Substitutions in a minibinder against a secondary thiamine-phosphate synthase

The target was a secondary thiamine-phosphate synthase enzyme, or possibly one domain of it, with this sequence: MKTHTAYLTFETQKRQEIIDITDEVEACRAAAGIREGFVLVSAMHISASVFVNDHEPGLWQDILQWLEQRIAPWSPDAYRHNAGTGEDNAAAHLRSLTVGHEVMVPVTAGRLDFGPWQRVFYGEWDGQRPKRVILKAMGE

The site took in a strand near the target's N terminus, the acidic helix that follows it, and neighbouring loops. The starting design was a 64-residue minibinder: QTFMERLDERRDRLVAAASTAAERAAALRELRRYRRENAPEGMPKGDGHRRKYETDEGVYDLNE

Structure prediction before any mutation:
């Protein structure tokens, strides 16, 4: 059993943003030297997500618009959480809950075993400050 | 062959040649430079985000 742990730290330029992190996931797999197993990719914040989707910038704008309009609008005064804590980011928590905060990427025959068009993204819902993602490879 | 497919092939070669965390970080920096120089019109030429890659061997800045 081989394992490897890496962390990504970044600070987004916009408060909400979608960032492709697939290359770093492969670097983690390669550092572990695994051929069969998984890489766990997990946002270490309850205001962010990790998900698999297409590397197409128009789609990223569609995702952000969909989250705003259909899931959790950024309306600080509308949420009990914001009123109770003095924070303004309840929408980010709801987006994180909805999209999820982690994916498990299969490793098969020494490769990240993606279907067509699949890549790994970090979704930032309340950024402009340092955030971390853990990458953990495990396998043979 | 699409641009993303070419990027992935280049990534795989650069990462496979790396033996240490420092070399893997250098491979990732080189890939970000390649993308900036070769991205098609309409695609970002690098996302500009400052990234740090941390392992038990050290902390590596991935910015170009």
């Amino acid at each position: 059993m081989k394992t490897h742990t890496a962390y990504l730290t970044f600070e987004t330029q916009k408060r909400q943003e979608i960032i492709d992190i697939t290359d770093e996931v492969e670097a983690c797999r390669a550092a572990a030297g695994i051929r069969e197993g998984f890489v766990l990719v997990s946002a270490m914040h309850i205001s962010a997500s990790v998900f698999v989707n297409d590397h197409e910038p128009g789609l990223w704008q569609d995702i952000l618009q969909w989250l705003e309009q259909r899931i959790a609008p950024w309306s600080p005064d509308a949420y009990r959480h914001n009123a109770g804590t003095g924070e303004d980011n309840a929408a980010a928590h709801l987006r994180s809950l909805t999209v999820g905060h982690e994916v498990m990427v299969p490793v098969t025959a020494g490769r990240l075993d993606f279907g067509p068009w699949q890549r790994v993204f970090y979704g930032e819902w309340d950024g402009q400050r340092p955030k971390r993602v853990i990458l953990k490879a495990m396998g043979e | 062959q699409t641009f993303m497919e070419r990027l992935d092939e280049r990534r795989d070669r650069l990462v496979a040649a790396a033996s240490t965390a420092a070399e893997r970080a250098a491979a990732l920096r080189e890939l970000r430079r390649y993308r900036r120089e070769n991205a098609p019109e309409g695609m970002p030429k690098g996302d500009g985000h400052r990234r740090k890659y941390e392992t038990d061997e050290g902390v590596y800045d991935l910015n170009e």

The binder laid its single strand alongside target Y7 and T9 and set its two helices against the helix carrying target D23, E24, E26 and A27, also reaching target H55 and R119. All structures and outcomes here were computed rather than measured. Each step was made on the working design, meaning the best one so far, and compared with it.

Applied to the starting design, R24L and R50W together were predicted to disfavour binding. In the binder's second helix, R24 had rested against target A31, and leucine reached both A27 and A31. Binder position 50, in the strand, only grazed target T9, F10 and E11 with either side chain. Binder E54 also lost its packing against target Y7. Leucine looks a reasonable partner for two alanines, but removing two positive charges near an acidic surface may have cost more. Neither substitution could be blamed alone, and neither was kept.

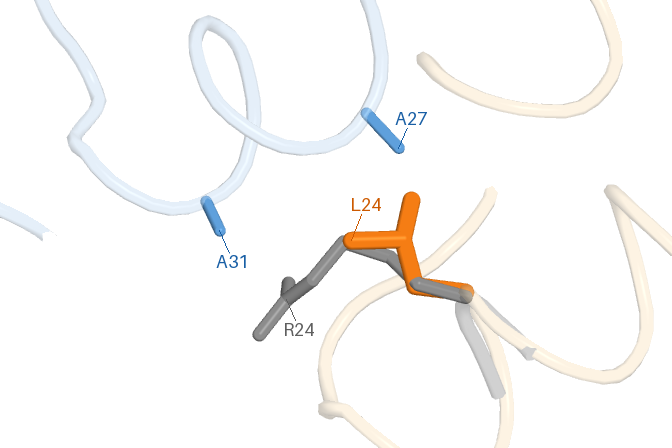
R24L is shown with the old side chain in gray, the new one in orange, and target A27 and A31 in blue. Each close-up shows one of several predicted models, with close polar atoms joined by dashes; a bond that most other predictions lack is treated as absent in the text.

The next step, L28E, gave a variant predicted to bind far more loosely than the working design. Binder L28, in the second helix, had lain against target D23 and A27, and with glutamate the binder could not be placed reliably. A carboxylate there would probably both spoil the nonpolar contact and repel the acidic helix. Leucine stayed.

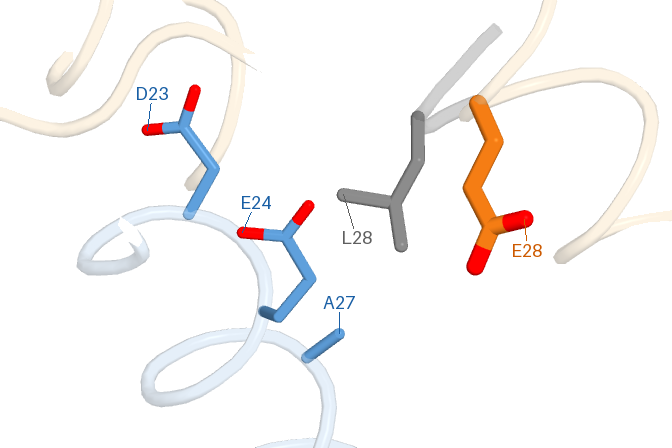
L28E is laid onto the earlier design's pose beside target D23, E24 and A27.

Given D8S, the variant was expected to fall far short of the working design. Binder D8, in the first helix, had formed a salt bridge with target R119 while sitting near the like charge of target D23. Serine left no convincing bound arrangement and was discarded. The bridge was presumably worth more than any relief from repulsion.

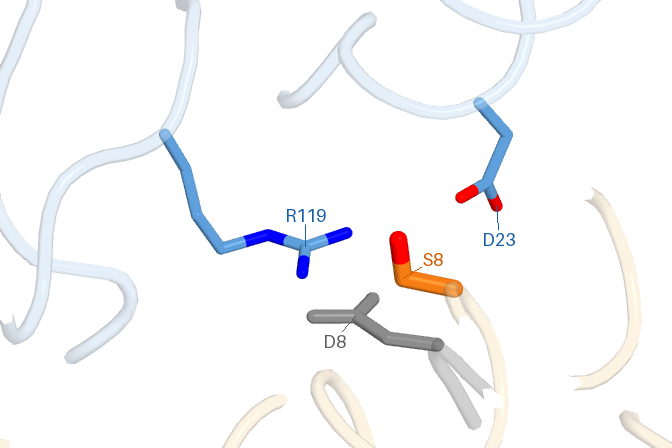
D8S is superimposed on the earlier pose with target D23 and R119.

The pair L31G and E54W hurt predicted binding. Binder L31, in the second helix, had touched target D23, whereas glycine made no lasting contact and tends to weaken helices. In the binder's strand, tryptophan kept the backbone hydrogen bond and packing that E54 had made with target Y7, but traded a salt bridge with target R132 for packing and a hydrogen bond with T9. Either loss could have outweighed the new contacts, and both substitutions were dropped.

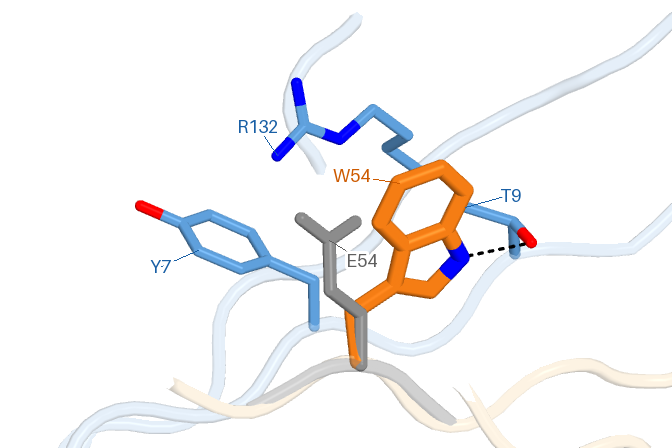
E54W is shown with target Y7, T9 and R132.

With L62N, the computed interface was far worse than that of the working design. Binder L62, in the C-terminal loop, had leaned on target E24, and the asparagine variant had no dependable placement. Leucine may cover the aliphatic part of that glutamate or support the binder's own fold, jobs poorly suited to a small amide. It was retained.

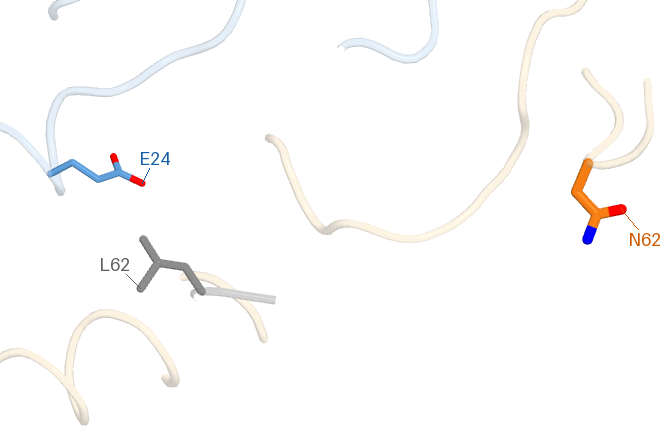
L62N is laid onto the earlier pose next to target E24.

Against the target, K52I made for a better predicted binder. This position in the binder's strand formed a backbone hydrogen bond with target T9 both before and after, so the contacts did not explain the gain. Beta-branched residues favour extended conformations, and isoleucine may have steadied the strand for pairing. K52I was carried forward.

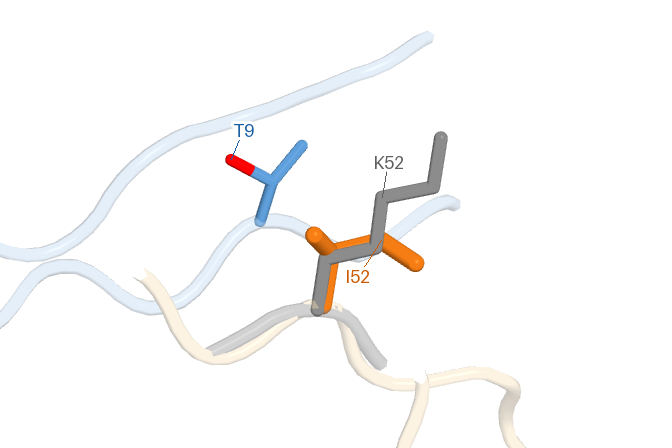
K52I is shown beside target T9.

Applied to this new working design, L28K was predicted to disfavour binding heavily. Where binder L28 had met target D23 and A27, lysine gave no trustworthy complex and was rejected. A positive charge might seem suited to an acidic helix, but both charges had now fared badly, suggesting that this spot needed nonpolar packing.

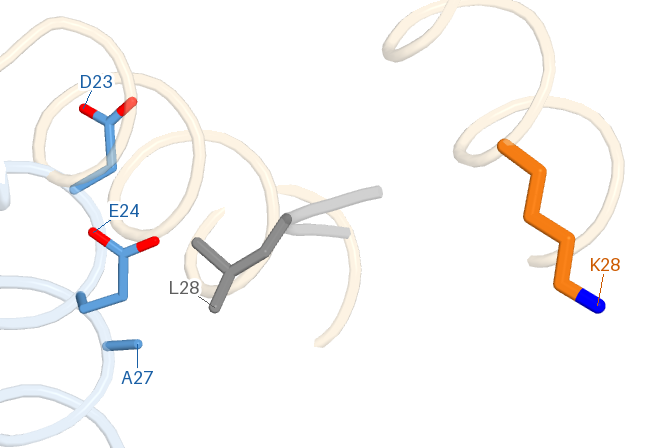
L28K is superimposed on the earlier pose with target D23, E24 and A27.

Combining R51G with L62F gave far looser predicted binding. From the binder's strand, R51 had made a hydrogen bond to the backbone of target D20 and a salt bridge with target E24, the residue that binder L62 also touched. The variant could not be positioned with confidence and was set aside. Glycine removes those side-chain interactions and loosens a strand, while phenylalanine may fit poorly in place of leucine, but the effects were not separated.

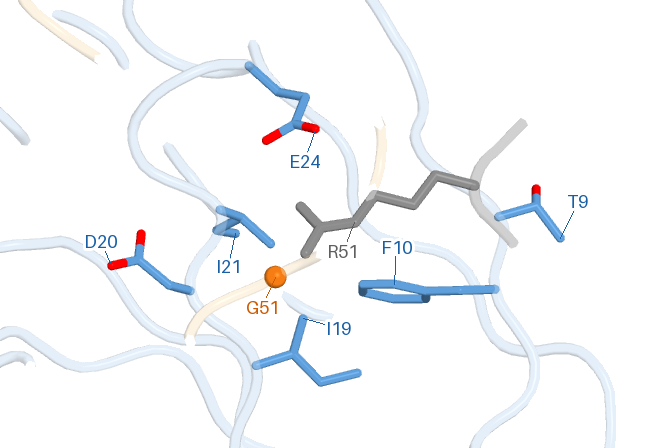
R51G is laid onto the earlier pose among target residues including F10, D20 and E24.

Given R11Y, the binder was expected to fall far below the working design. R11, in its first helix, had lain across target D23 and E26 and formed a salt bridge with D23, despite the nearby positive charge of target R119. No reliable binding mode emerged with tyrosine, plausibly because a rigid, neutral ring could not replace that charge pairing. Arginine stayed.

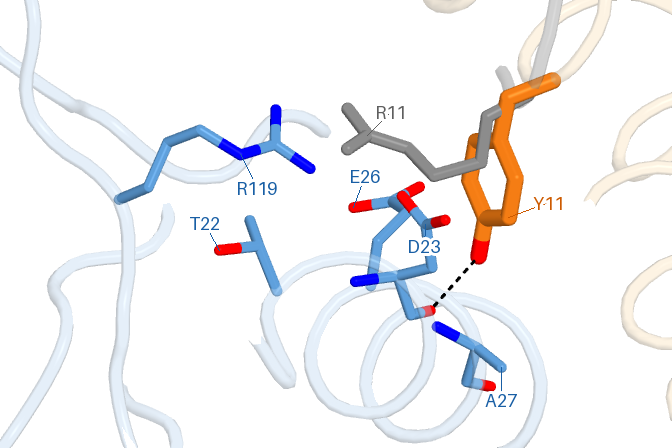
R11Y is shown with target T22, D23, E26, A27 and R119.

The substitution G48D helped predicted binding. Glycine, in the loop before the binder's strand, had made no consistent contact, and aspartate sat near the like charge of target E17, which hardly explains a gain. Elsewhere, binder L28, M43 and P44 picked up packing with target E24, H55 and W60, respectively, while some contacts disappeared, including the hydrogen bond from binder H49 to target E17. Replacing a flexible glycine may have settled the loop and adjusted the binder's seating. G48D joined the working design.

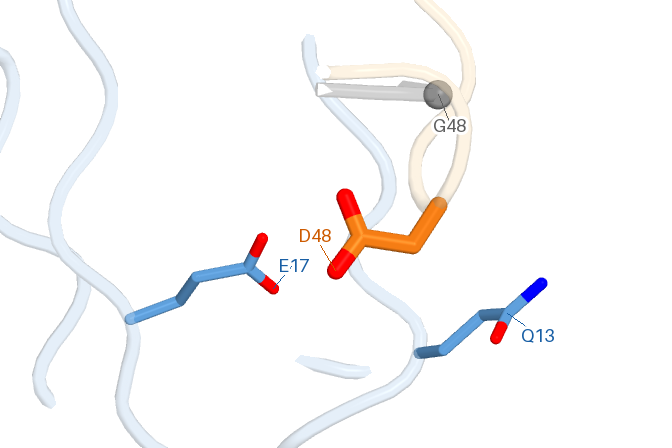
G48D is shown near target Q13 and E17.

For R11H, the modelled interface was far poorer than that of the working design. Histidine in the binder's first helix still lay against target D23 and E26 and made a hydrogen bond to the D23 backbone, but the salt bridge was gone. With the packing preserved, arginine's charge and reach seemed the likely missing ingredients. The substitution was discarded.

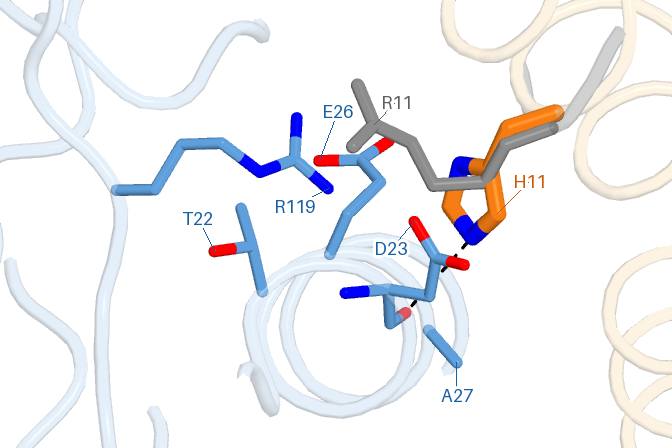
R11H is shown with target T22, D23, E26, A27 and R119.

Together, R35Y and A39G made for a better predicted binder. Binder R35, in the second helix, had formed a hydrogen bond with target H55, and tyrosine made one too while also resting against the histidine. Binder loop position 39 had no persistent target contact either way, although glycine could have eased a turn. Binder L31 and H49 also recovered their interactions with target D23 and E17, respectively. The credit could not be divided, and both substitutions were carried forward.

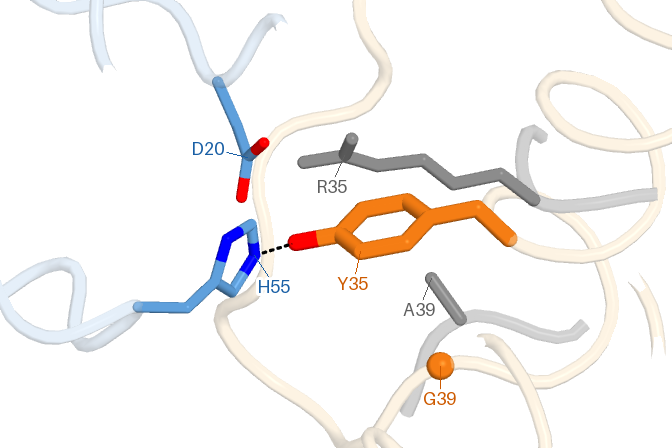
R35Y and A39G are shown with target D20 and H55.

Applied to the working design, L7N was about neutral for predicted binding. Binder L7, in the first helix, had only brushed target R119, and asparagine was similarly marginal against target D23 and R119. Binder L31 lost its contact with target D23 at no evident net cost. Position 7 seemed peripheral, and the substitution was not adopted.

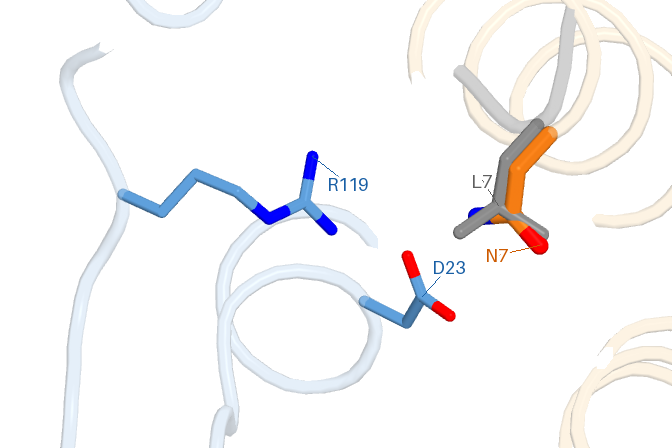
L7N is shown near target D23 and R119.

With L28Q and Y35F, binding was predicted to be far looser. Binder L28 had by then been nestled against target D23, E24 and A27, with binder Y35 engaging target H55, and the variant found no credible placement. Phenylalanine lacks tyrosine's hydrogen-bonding hydroxyl, but the earlier results at position 28 made the polar glutamine the stronger suspect. Neither was kept.

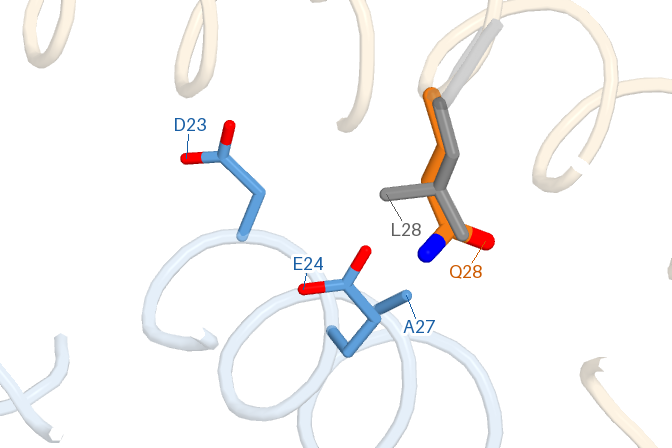
L28Q is shown with target D23, E24 and A27.

Given R11Y and D48S, the variant was expected to trail the working design by a wide margin. Binder Y11 touched target D23 and E26 and made hydrogen bonds to the backbone of D23 and A27, but lacked arginine's salt bridge. Binder S48 kept the backbone hydrogen bond that D48 by then made with target Q13, and replaced the repulsion from target E17 with a hydrogen bond. That looked benign, so the loss of R11 was the likelier cause. Both were dropped.

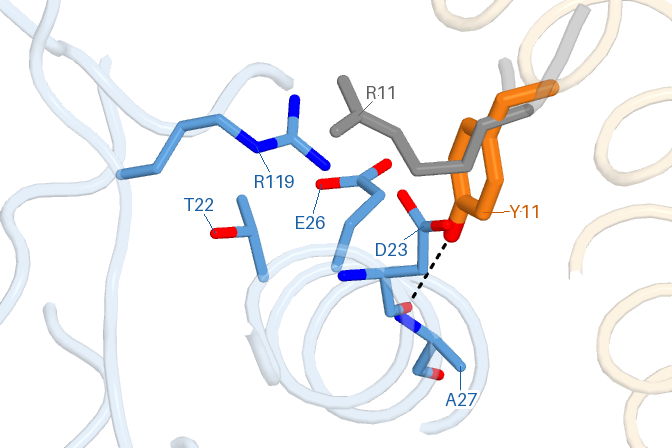
R11Y is shown beside target T22, D23, E26, A27 and R119.

On evaluation, Y35N neither helped nor hurt predicted binding appreciably. Asparagine gave up the binder tyrosine's hydrogen bond and packing with target H55, while binder P44 regained contact with target P57. The ring therefore seemed dispensable, and the earlier gain may have owed more to removing arginine or to A39G. Tyrosine remained in the working design.

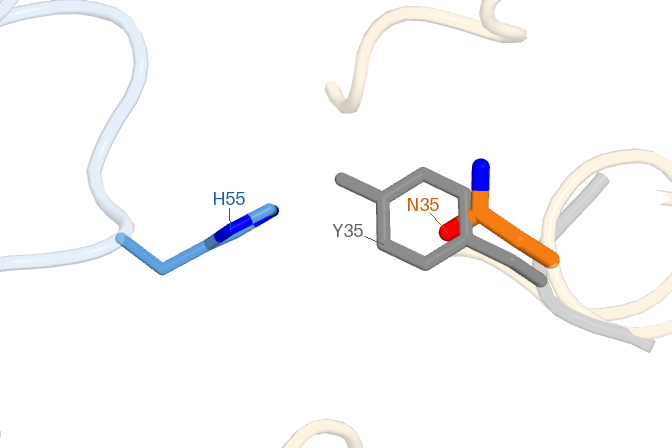
Y35N is shown beside target H55.

For D12E with L28G, the computed interface was far worse. In the binder's first helix, D12 had sat near the like charge of target E26, and the longer glutamate formed a salt bridge with target R111 instead. Binder G28, however, lost all of leucine's packing with target D23, E24 and A27. That loss, perhaps with a less stable helix, probably dominated, although neither substitution was tested alone. The pair was rejected.

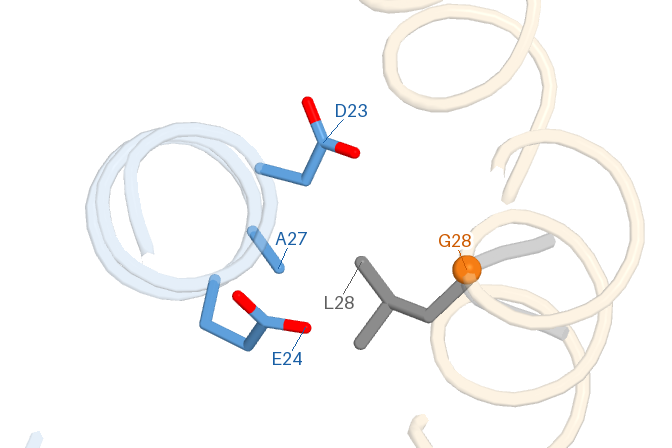
L28G is shown with target D23, E24 and A27.

The best design overall carried R35Y, A39G, G48D and K52I. It had a confidently modelled interface and was predicted to bind far better than the start. Its sequence was: QTFMERLDERRDRLVAAASTAAERAAALRELRRYYRENGPEGMPKGDDHRRIYETDEGVYDLNE

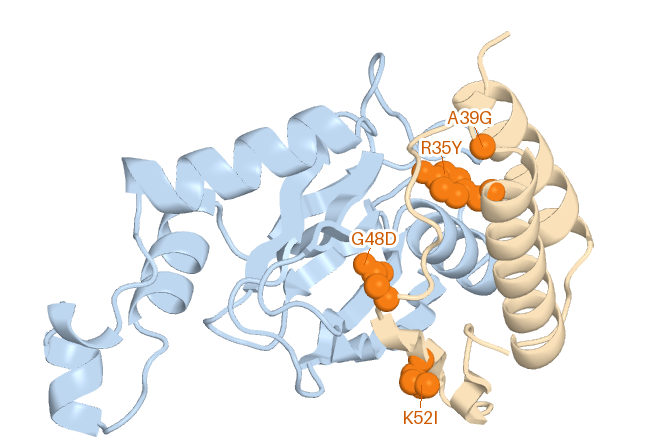
The final complex is shown with the target in pale blue, the binder in pale orange, and side chains that differ from the start as orange spheres.

The predictions favoured a binder that paired its strand with the backbone of target Y7, T9 and E11 while gripping the acidic helix. That grip called for leucine at binder position 28, against target D23, E24 and A27, arginine at 11 to pair with target D23, and aspartate at 8 to pair with target R119. Leucine was also preferred at binder position 62, against target E24. The salt bridges from binder R51 to target E24 and from binder E54 to target R132 looked worth keeping, though each was removed only alongside another substitution.

The predicted gains came around these anchors, from a beta-branched residue at binder position 52, aspartate in place of glycine at 48, and the combination of Y35 and G39, while positions 7 and 35 tolerated asparagine. The predictions argued against charged or polar residues or glycine at binder position 28, aromatic replacements for its R11, and small neutral polar residues in place of its D8 or L62. New hydrogen bonds or salt bridges did not rescue predicted binding in any variant that had lost R11 or L28.